# Redesigning a minibinder against peptidyl-prolyl cis-trans isomerase C

Target, peptidyl-prolyl cis-trans isomerase C: MFGWNKKKKTASARHILVSDREQCEALKAVIEAGADFAEVAKQHSTCPSGKNGGDLGSFRERQMVKEFNDVVFSAELHKVHGPVKTQFGYHLIEITERSTDK

Starting minibinder, 92 residues: DLIEVLVREVERFYLRVERFVNRYGRKSRRARREARRFKRQMDRMVDRANDIVDELLEDGEISEEEAEAVFEFFGAHFMNMSSLLLLVINAQ

In silico complex, binder last:
Amino acid sequence: MFGWNKKKKTASARHILVSDREQCEALKAVIEAGADFAEVAKQHSTCPSGKNGGDLGSFRERQMVKEFNDVVFSAELHKVHGPVKTQFGYHLIEITERSTDK
Amino acid sequence: DLIEVLVREVERFYLRVERFVNRYGRKSRRARREARRFKRQMDRMVDRANDIVDELLEDGEISEEEAEAVFEFFGAHFMNMSSLLLLVINAQ
Repeated sequence: MFGWNKKKKTASARHILVSDREQCEALKAVIEAGADFAEVAKQHSTCPSGKNGGDLGSFRERQMVKEFNDVVFSAELHKVHGPVKTQFGYHLIEITERSTDK
Repeated sequence: DLIEVLVREVERFYLRVERFVNRYGRKSRRARREARRFKRQMDRMVDRANDIVDELLEDGEISEEEAEAVFEFFGAHFMNMSSLLLLVINAQ
């Protein structure tokens, strides 16, 4: 039967989480102007991953909350996306690897 | 039923991960190995959860709304677990 042998999709990403949308947009602008994503994450992210530059490692499709997942599995690699609203607040997301792209 | 069992499994696993991360001390190879084992268990749990929910949805046993609520619950737990485990895996 079609579909039951479909491969599982995976991706790797890093993110920055803040509670304020305007702060999220300001941080995005600073990163786009040349600030280091990992350093901004260490200084500003409210997620524990911020202590490691926002790195979430690799994960499966639908492992993360929907809004985050949808960006990671559709958007352009190696670019900063956001603000992305989730139940946690506002995210900046950079996709570093996706199984369907390699 | 199956969803309720899976929810309890994810909750119990999350508590084990949280307890483990709270106990890690200085950087050690043993702690990193344990964190990688937890990550592999989490990955298998994600695959199983996705398969179960997909089957129930295809069979009409749950609605799209119910599936979304379940995935939101799982996503919150798995995102938090990923963050915690990577702190140990990547500790200096």

The binder met the site with two helices. Helix 2 paired its aspartates with the target's Lys8, Arg60 and Arg62. Helix 3 set Met79 against a largely hydrophobic patch of target Met64, Phe68, Phe88 and His91, then continued across target Pro48, Lys51 and Asp55 to Gly57.

All structures and binding outcomes here were computed, not measured. Each step modified the best design so far, called the reference.

## Step 1: D51I/F74L/F78S/N90L

The D51I/F74L/F78S/N90L variant was predicted to bind worse than the starting design, which remained the reference. Binder Ile51 lost the salt bridge to target Lys8, and Leu90 traded a hydrogen bond to target Asp55 for packing. Binder Ser78 bonded to the backbone of target Gln63, where the phenyl ring had rested, while position 74 stayed peripheral. Binder Asp43 also lost target Arg60, so weaker charge pairing may have contributed.

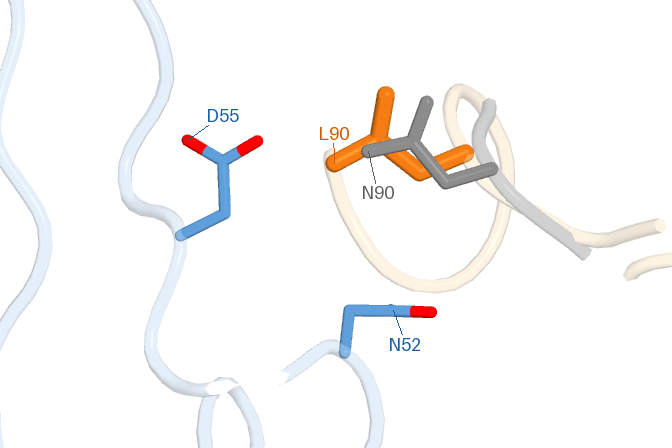
N90L beside target Asn52 and Asp55, with the old side chain gray, the new one orange and target residues blue. These views use one predicted model apiece and draw its polar contacts as dashes; the discussion ignores those that don't recur across predictions.

## Step 2: A76N/F78A

With A76N/F78A on the binder, predicted affinity fell far below the reference. Binder Asn76 settled against target Val65, Gln87 and Phe88 and hydrogen-bonded to Gln87, but Ala78 hardly reached target Gln63. Binder Asp43 and Val46 also came away from target Arg60. The missing ring or crowding at position 76 could have outweighed the new contacts.

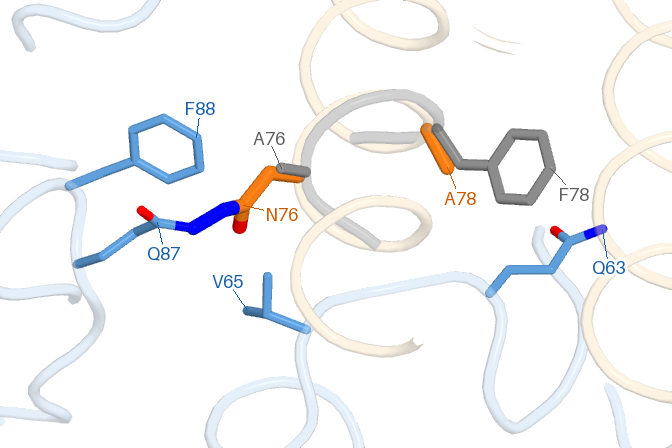
A76N and F78A with target Gln63, Val65, Gln87 and Phe88.

## Step 3: N50F/M79V

N50F/M79V in the binder greatly weakened predicted binding, and the variant could not be placed reliably. Short, branched valine probably could not reach into the target's hydrophobic patch as binder Met79 had. However, a bulky ring also replaced binder Asn50, which had bonded to the backbone of target Glu61, so either change could have been responsible.

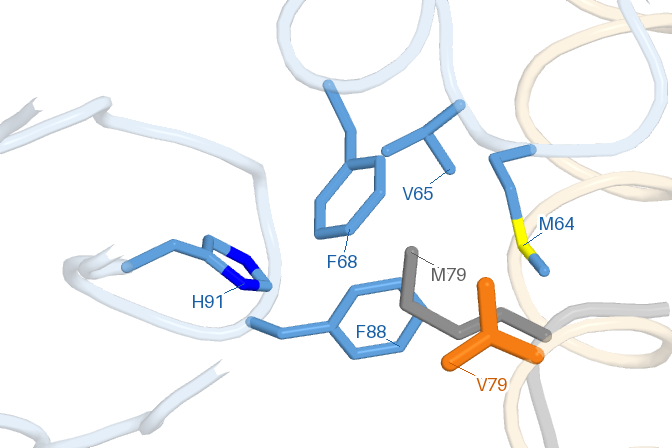
M79V with target Met64, Val65, Phe68, Phe88 and His91.

## Step 4: F71I/E72Y/S82T

The F71I/E72Y/S82T variant was expected to bind about as well as the reference, which was kept. Binder Ile71 still leaned on target Arg62, and Tyr72 preserved the hydrogen bond to target Gln87. Binder Thr82 kept its bond to target Gln63 and added contact with Met64, while binder Asn90 lost its bond to target Asp55. Gains and losses apparently balanced.

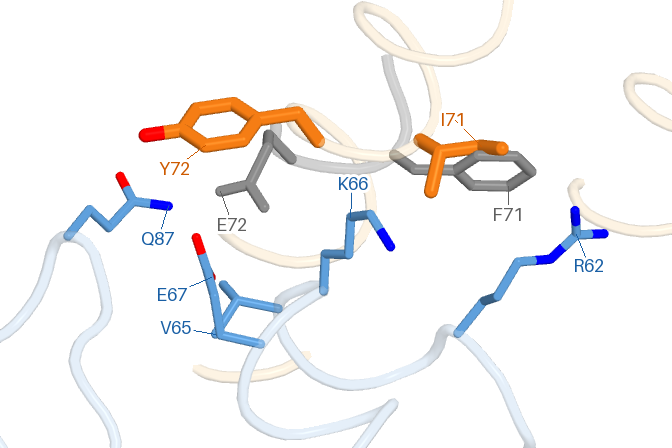
E72Y and F71I with target Arg62, Val65, Lys66, Glu67 and Gln87.

## Step 5: K39R/E72Y/S82T/N90L

With K39R/E72Y/S82T/N90L, computed affinity decreased relative to the reference. Binder Arg39 held the backbone of target Ser58 as lysine had, and Thr82 behaved as in step 4. This time binder Tyr72 lay against target Gln87 without a hydrogen bond, and Leu90 touched target Asn52 instead of bonding to Asp55. Losing polar contacts at both ends of helix 3 may have been the cost.

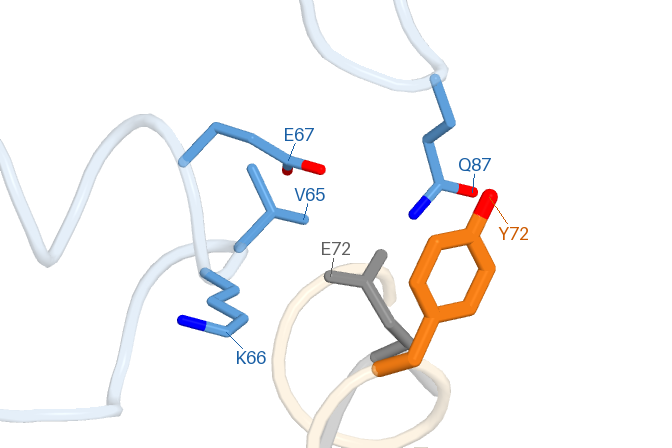
E72Y with target Val65, Lys66, Glu67 and Gln87.

## Step 6: K39R/D43E/D47S/L86Y

K39R/D43E/D47S/L86Y in the binder weakened modelled binding. Binder Arg39 and Tyr86 kept their predecessors' contacts, but neither Glu43 nor Ser47 formed a salt bridge with target Arg60. Glutamate retained the charge with a different reach, while serine removed it. Leaving that arginine without either acidic partner was a plausible cause.

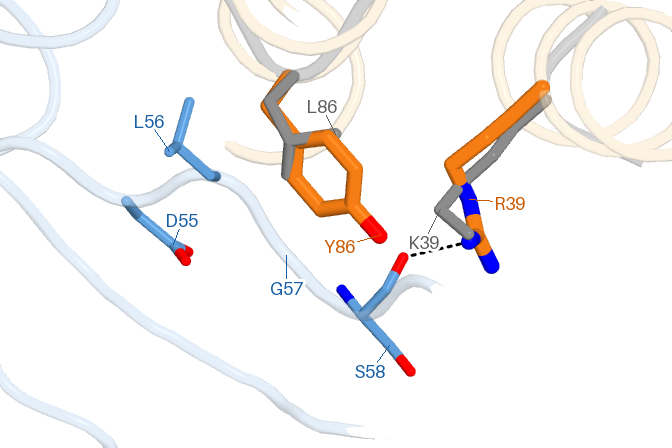
L86Y and K39R with target Asp55, Leu56, Gly57 and Ser58.

## Step 7: K39R/E72Y/L86Q

The K39R/E72Y/L86Q variant was predicted to bind better and became the reference. Binder Tyr72 hydrogen-bonded to target Glu67, where glutamate had presented a like charge. Binder Gln86 still covered target Leu56 and Gly57, extended to Asp55 and made a backbone hydrogen bond to Asn52. Its amide may have suited this polar edge better than leucine.

Binder Ser83 also gained a bond to the backbone of target Ser49, although Arg39 only grazed the target and binder Asp43 lost its salt bridge. No single change could be credited.

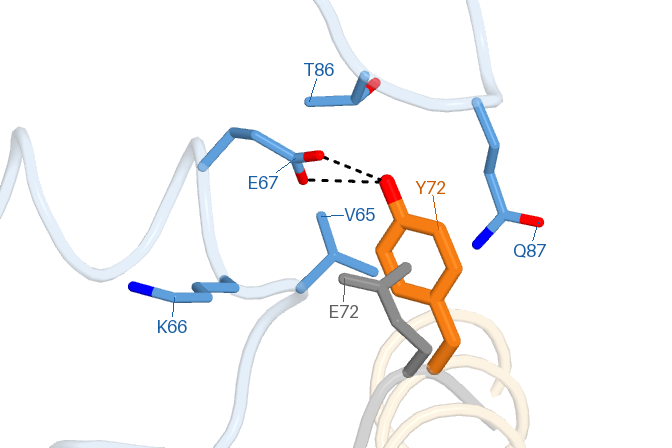
E72Y with target Val65, Lys66, Glu67, Thr86 and Gln87.

## Step 8: D54Y/S83N/N90H

With D54Y/S83N/N90H, predicted affinity dropped far below the new reference, and no dependable complex emerged. In the reference, binder Asp54 had paired with target Arg62, Ser83 with target Ser49, and Asn90 with target Asp55. Larger side chains may have disrupted these polar links, and tyrosine could not supply the aspartate's charge.

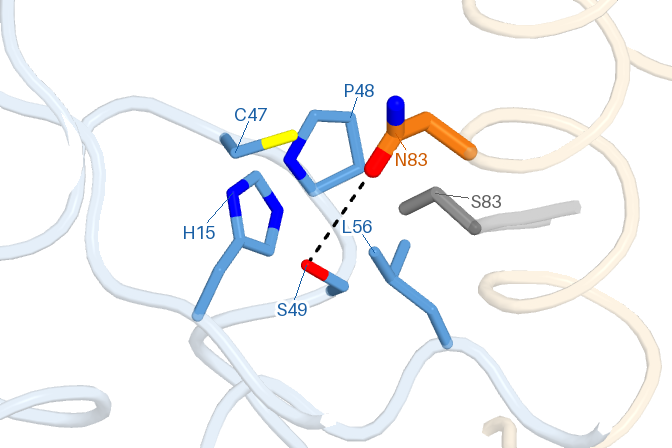
S83N with target His15, Cys47, Pro48, Ser49 and Leu56.

## Step 9: D47N/N50P/A76M/S83P

D47N/N50P/A76M/S83P in the binder sharply weakened predicted binding and left its placement uncertain. Proline lacks the backbone amide hydrogen that a helix relies on, so putting one in each contact helix likely distorted them. The variant also neutralized binder Asp47, a partner of target Arg60, and added bulk beside target Phe88.

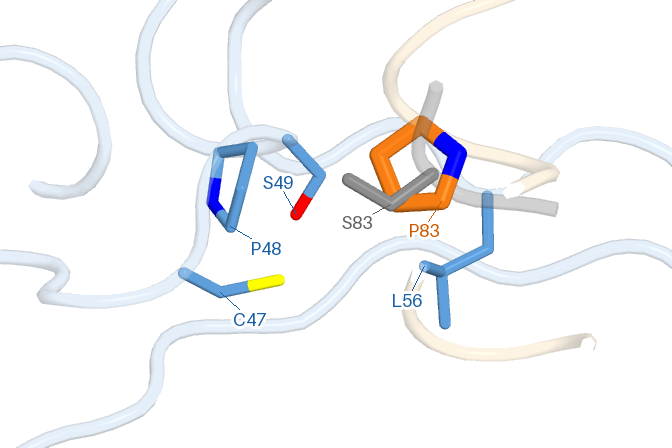
S83P with target Cys47, Pro48, Ser49 and Leu56.

## Step 10: D43E/D47Q/D54Y/N90L

The D43E/D47Q/D54Y/N90L variant was computed to bind far worse, with no trustworthy binding geometry. It removed the charges that binder Asp47 and Asp54 had offered target Arg60 and Arg62, along with the amide of binder Asn90. A poorer match to the target's basic patch was a reasonable inference, though only from the old contacts.

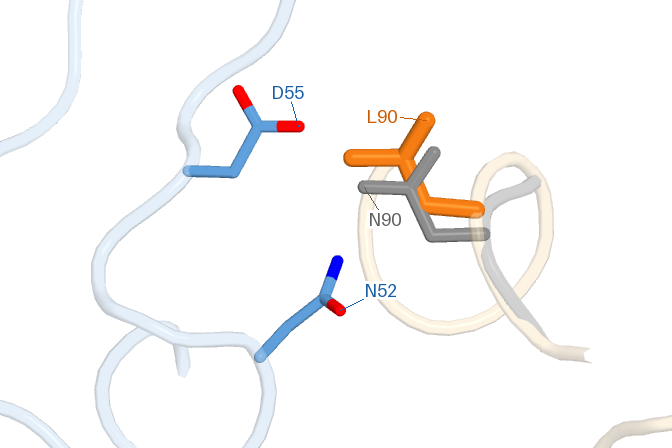
N90L with target Asn52 and Asp55, the variant superimposed on the reference's pose.

## Step 11: D43E/N50S/Y72W/N90F

With D43E/N50S/Y72W/N90F, modelled affinity decreased steeply. Binder Ser50 no longer reached target Arg62, Trp72 touched target Glu67 without tyrosine's hydrogen bond, and Phe90 only brushed target Asn52 and Asp55. Binder Ser82 and Ser83 also lost their bonds to target Gln63 and Ser49. New backbone contacts from helix 2 apparently could not offset this loosening along helix 3.

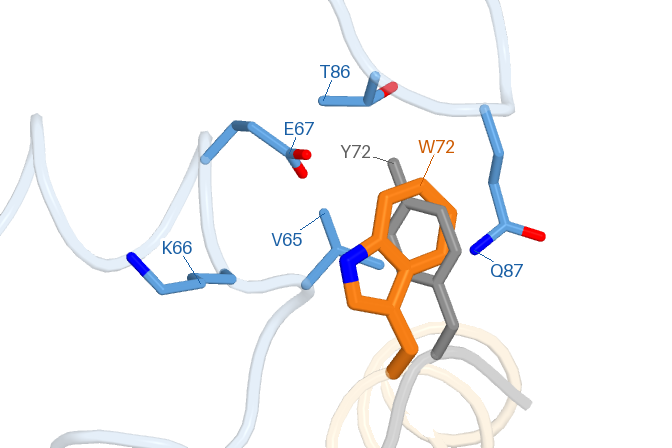
Y72W with target Val65, Lys66, Glu67, Thr86 and Gln87.

## Step 12: N50I/S83D

N50I/S83D in the binder strengthened predicted binding, and both changes were carried forward. Binder Asp83 kept serine's bond to the backbone of target Ser49, added bonds to the His15 and Ser49 side chains, and nestled against Cys47 and Leu56. A short carboxylate seemed well matched to this cluster of hydrogen-bond donors.

Binder Ile50 lay against target Arg60 as well as Arg62, plausibly along their aliphatic stems. Elsewhere, binder Arg39 bonded to the target backbone at Leu56 and Ser58, and binder Asp47 gained a salt bridge with target Lys8. The two changes were not tested separately.

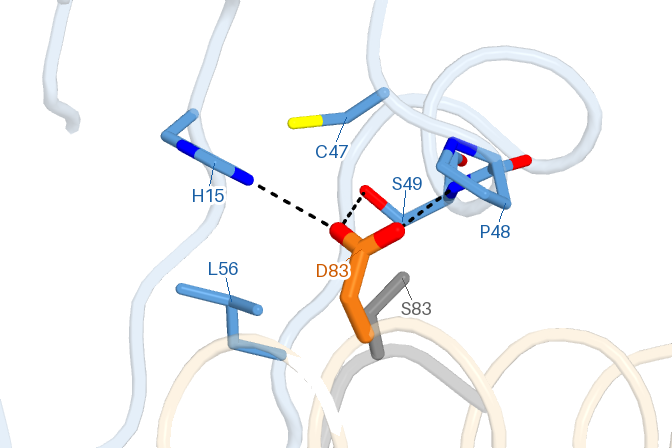
S83D with target His15, Cys47, Pro48, Ser49 and Leu56.

## Step 13: D59F/F71M/G75M

The D59F/F71M/G75M variant was predicted to bind much worse than the reference. Binder position 59 stayed off the interface, and Met71 largely lost target Arg62. Binder Met75 added contacts along target Arg62 to Val65, so the contacts alone did not explain so large a drop. Glycine may have allowed a close approach that methionine hindered.

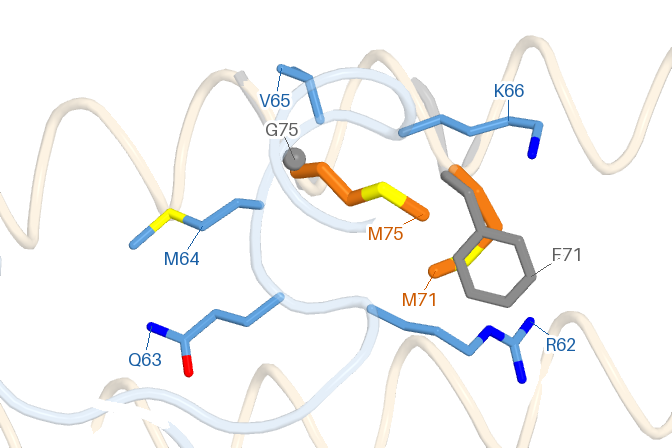
G75M and F71M with target Arg62, Gln63, Met64, Val65 and Lys66.

## Step 14: Y72E/A76G/N80K/L87Y

With Y72E/A76G/N80K/L87Y, computed affinity increased, and this variant became the reference. Binder Glu72 added a backbone hydrogen bond to target Gln87, despite again sitting near the like charge of target Glu67. Binder Gly76 eased off target Phe88 while Lys80 stayed against it, and binder Tyr87 reproduced leucine's contacts with target Pro48, Lys51 and Asn52. These modest differences did not clearly account for the gain.

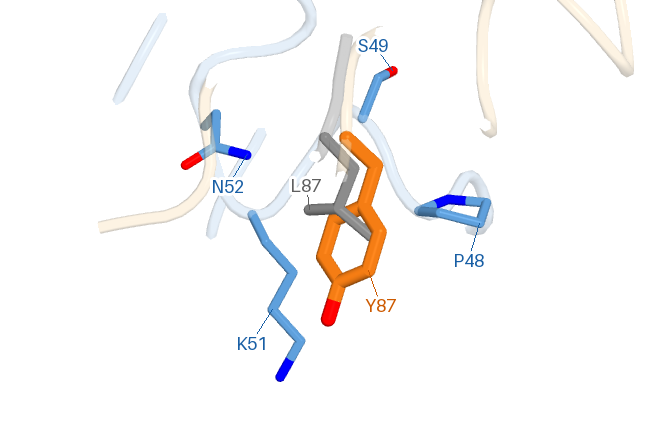
L87Y with target Pro48, Ser49, Lys51 and Asn52.

## Step 15: V46R/E72D/D83E/Q92S

V46R/E72D/D83E/Q92S in the binder weakened expected binding. Binder Arg46 bonded to target Gln63 but brought a positive charge next to target Arg60. The shorter binder Asp72 kept only its backbone bond to target Gln87. Binder Glu83 retained the bonds to target His15 and Ser49, and Ser92 made no lasting contact. Charge repulsion may have contributed, as may the loss of binder Arg39's hold on the target backbone.

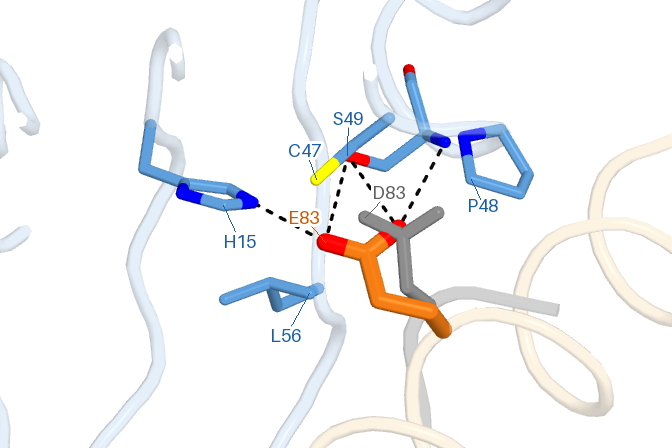
D83E with target His15, Cys47, Pro48, Ser49 and Leu56.

## Step 16: R39K/G76A/D83S/Q86L

The R39K/G76A/D83S/Q86L variant, which restored four starting residues, was modelled to bind worse. Binder Ser83 touched target Pro48 but lost aspartate's network with His15 and Ser49. Binder Lys39 gave up target Leu56, Leu86 gave up target Asp55, and Ala76 regained target Phe88. The loss at position 83 looked the most substantial, though it was not isolated.

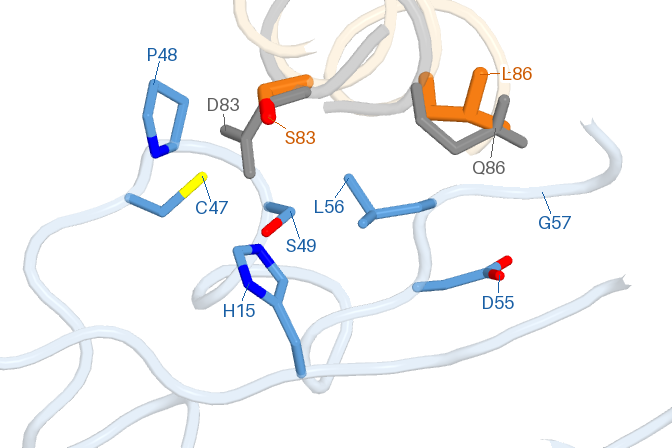
D83S and Q86L with target His15, Cys47, Pro48, Ser49, Asp55, Leu56 and Gly57.

## Step 17: Y14F/E72Y

With Y14F/E72Y, predicted affinity roughly matched the reference, which stayed in place. Binder position 14, on helix 1, made no lasting target contact. Binder Tyr72 exchanged hydrogen bonds to target Gln87 for packing and removed the like charge near target Glu67. This apparently even trade suggested that step 14 owed its gain to its other changes.

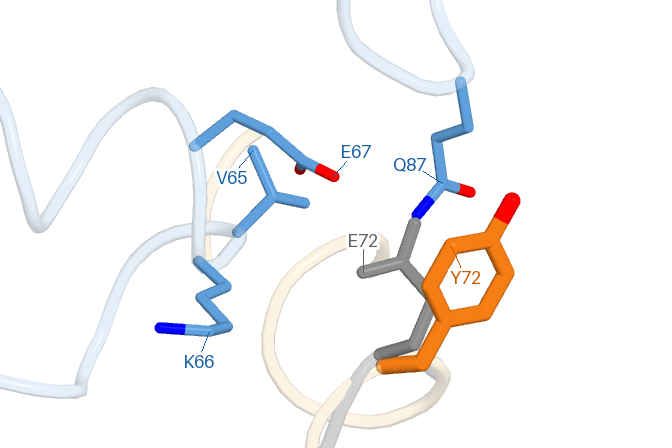
E72Y with target Val65, Lys66, Glu67 and Gln87.

## The final design and what the target wants

The best design came from step 14. It carried K39R/N50I/A76G/N80K/S83D/L86Q/L87Y, had a confidently modelled interface, and was predicted to bind far better than the start.

Final sequence: DLIEVLVREVERFYLRVERFVNRYGRKSRRARREARRFRRQMDRMVDRAIDIVDELLEDGEISEEEAEAVFEFFGGHFMKMSDLLQYVINAQ

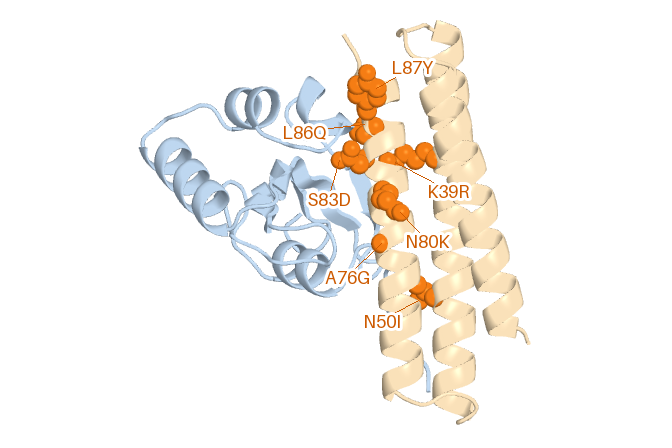
The whole final complex, with the target pale blue, the binder pale orange and side chains that differ from the start as orange spheres.

On binder helix 2, the predictions favored acids at 47 and 54 facing target Lys8, Arg60 and Arg62, with aliphatic side chains at 46 and 50 lying against the arginines. Binder Arg39 supplied hydrogen bonds to the target's strand backbone.

On helix 3, they favored Met79 in the hydrophobic patch and Asp83 facing target His15 and Ser49. Binder Phe78 and Ser82 held target Gln63, and Lys80 rested on target Phe88. The polar side chains of binder Gln86, Tyr87 and Asn90 covered the target's Pro48 to Gly57 region, while binder position 72 accepted glutamate or tyrosine.

The predictions disfavored variants that stripped acids from helix 2, placed a positive charge beside target Arg60, or put proline in a contact helix. The same held for bulk at binder 75 or 76, smaller residues at 78 or 79, and replacements of Asn90. Because every change came with others, these preferences were inferred from combinations.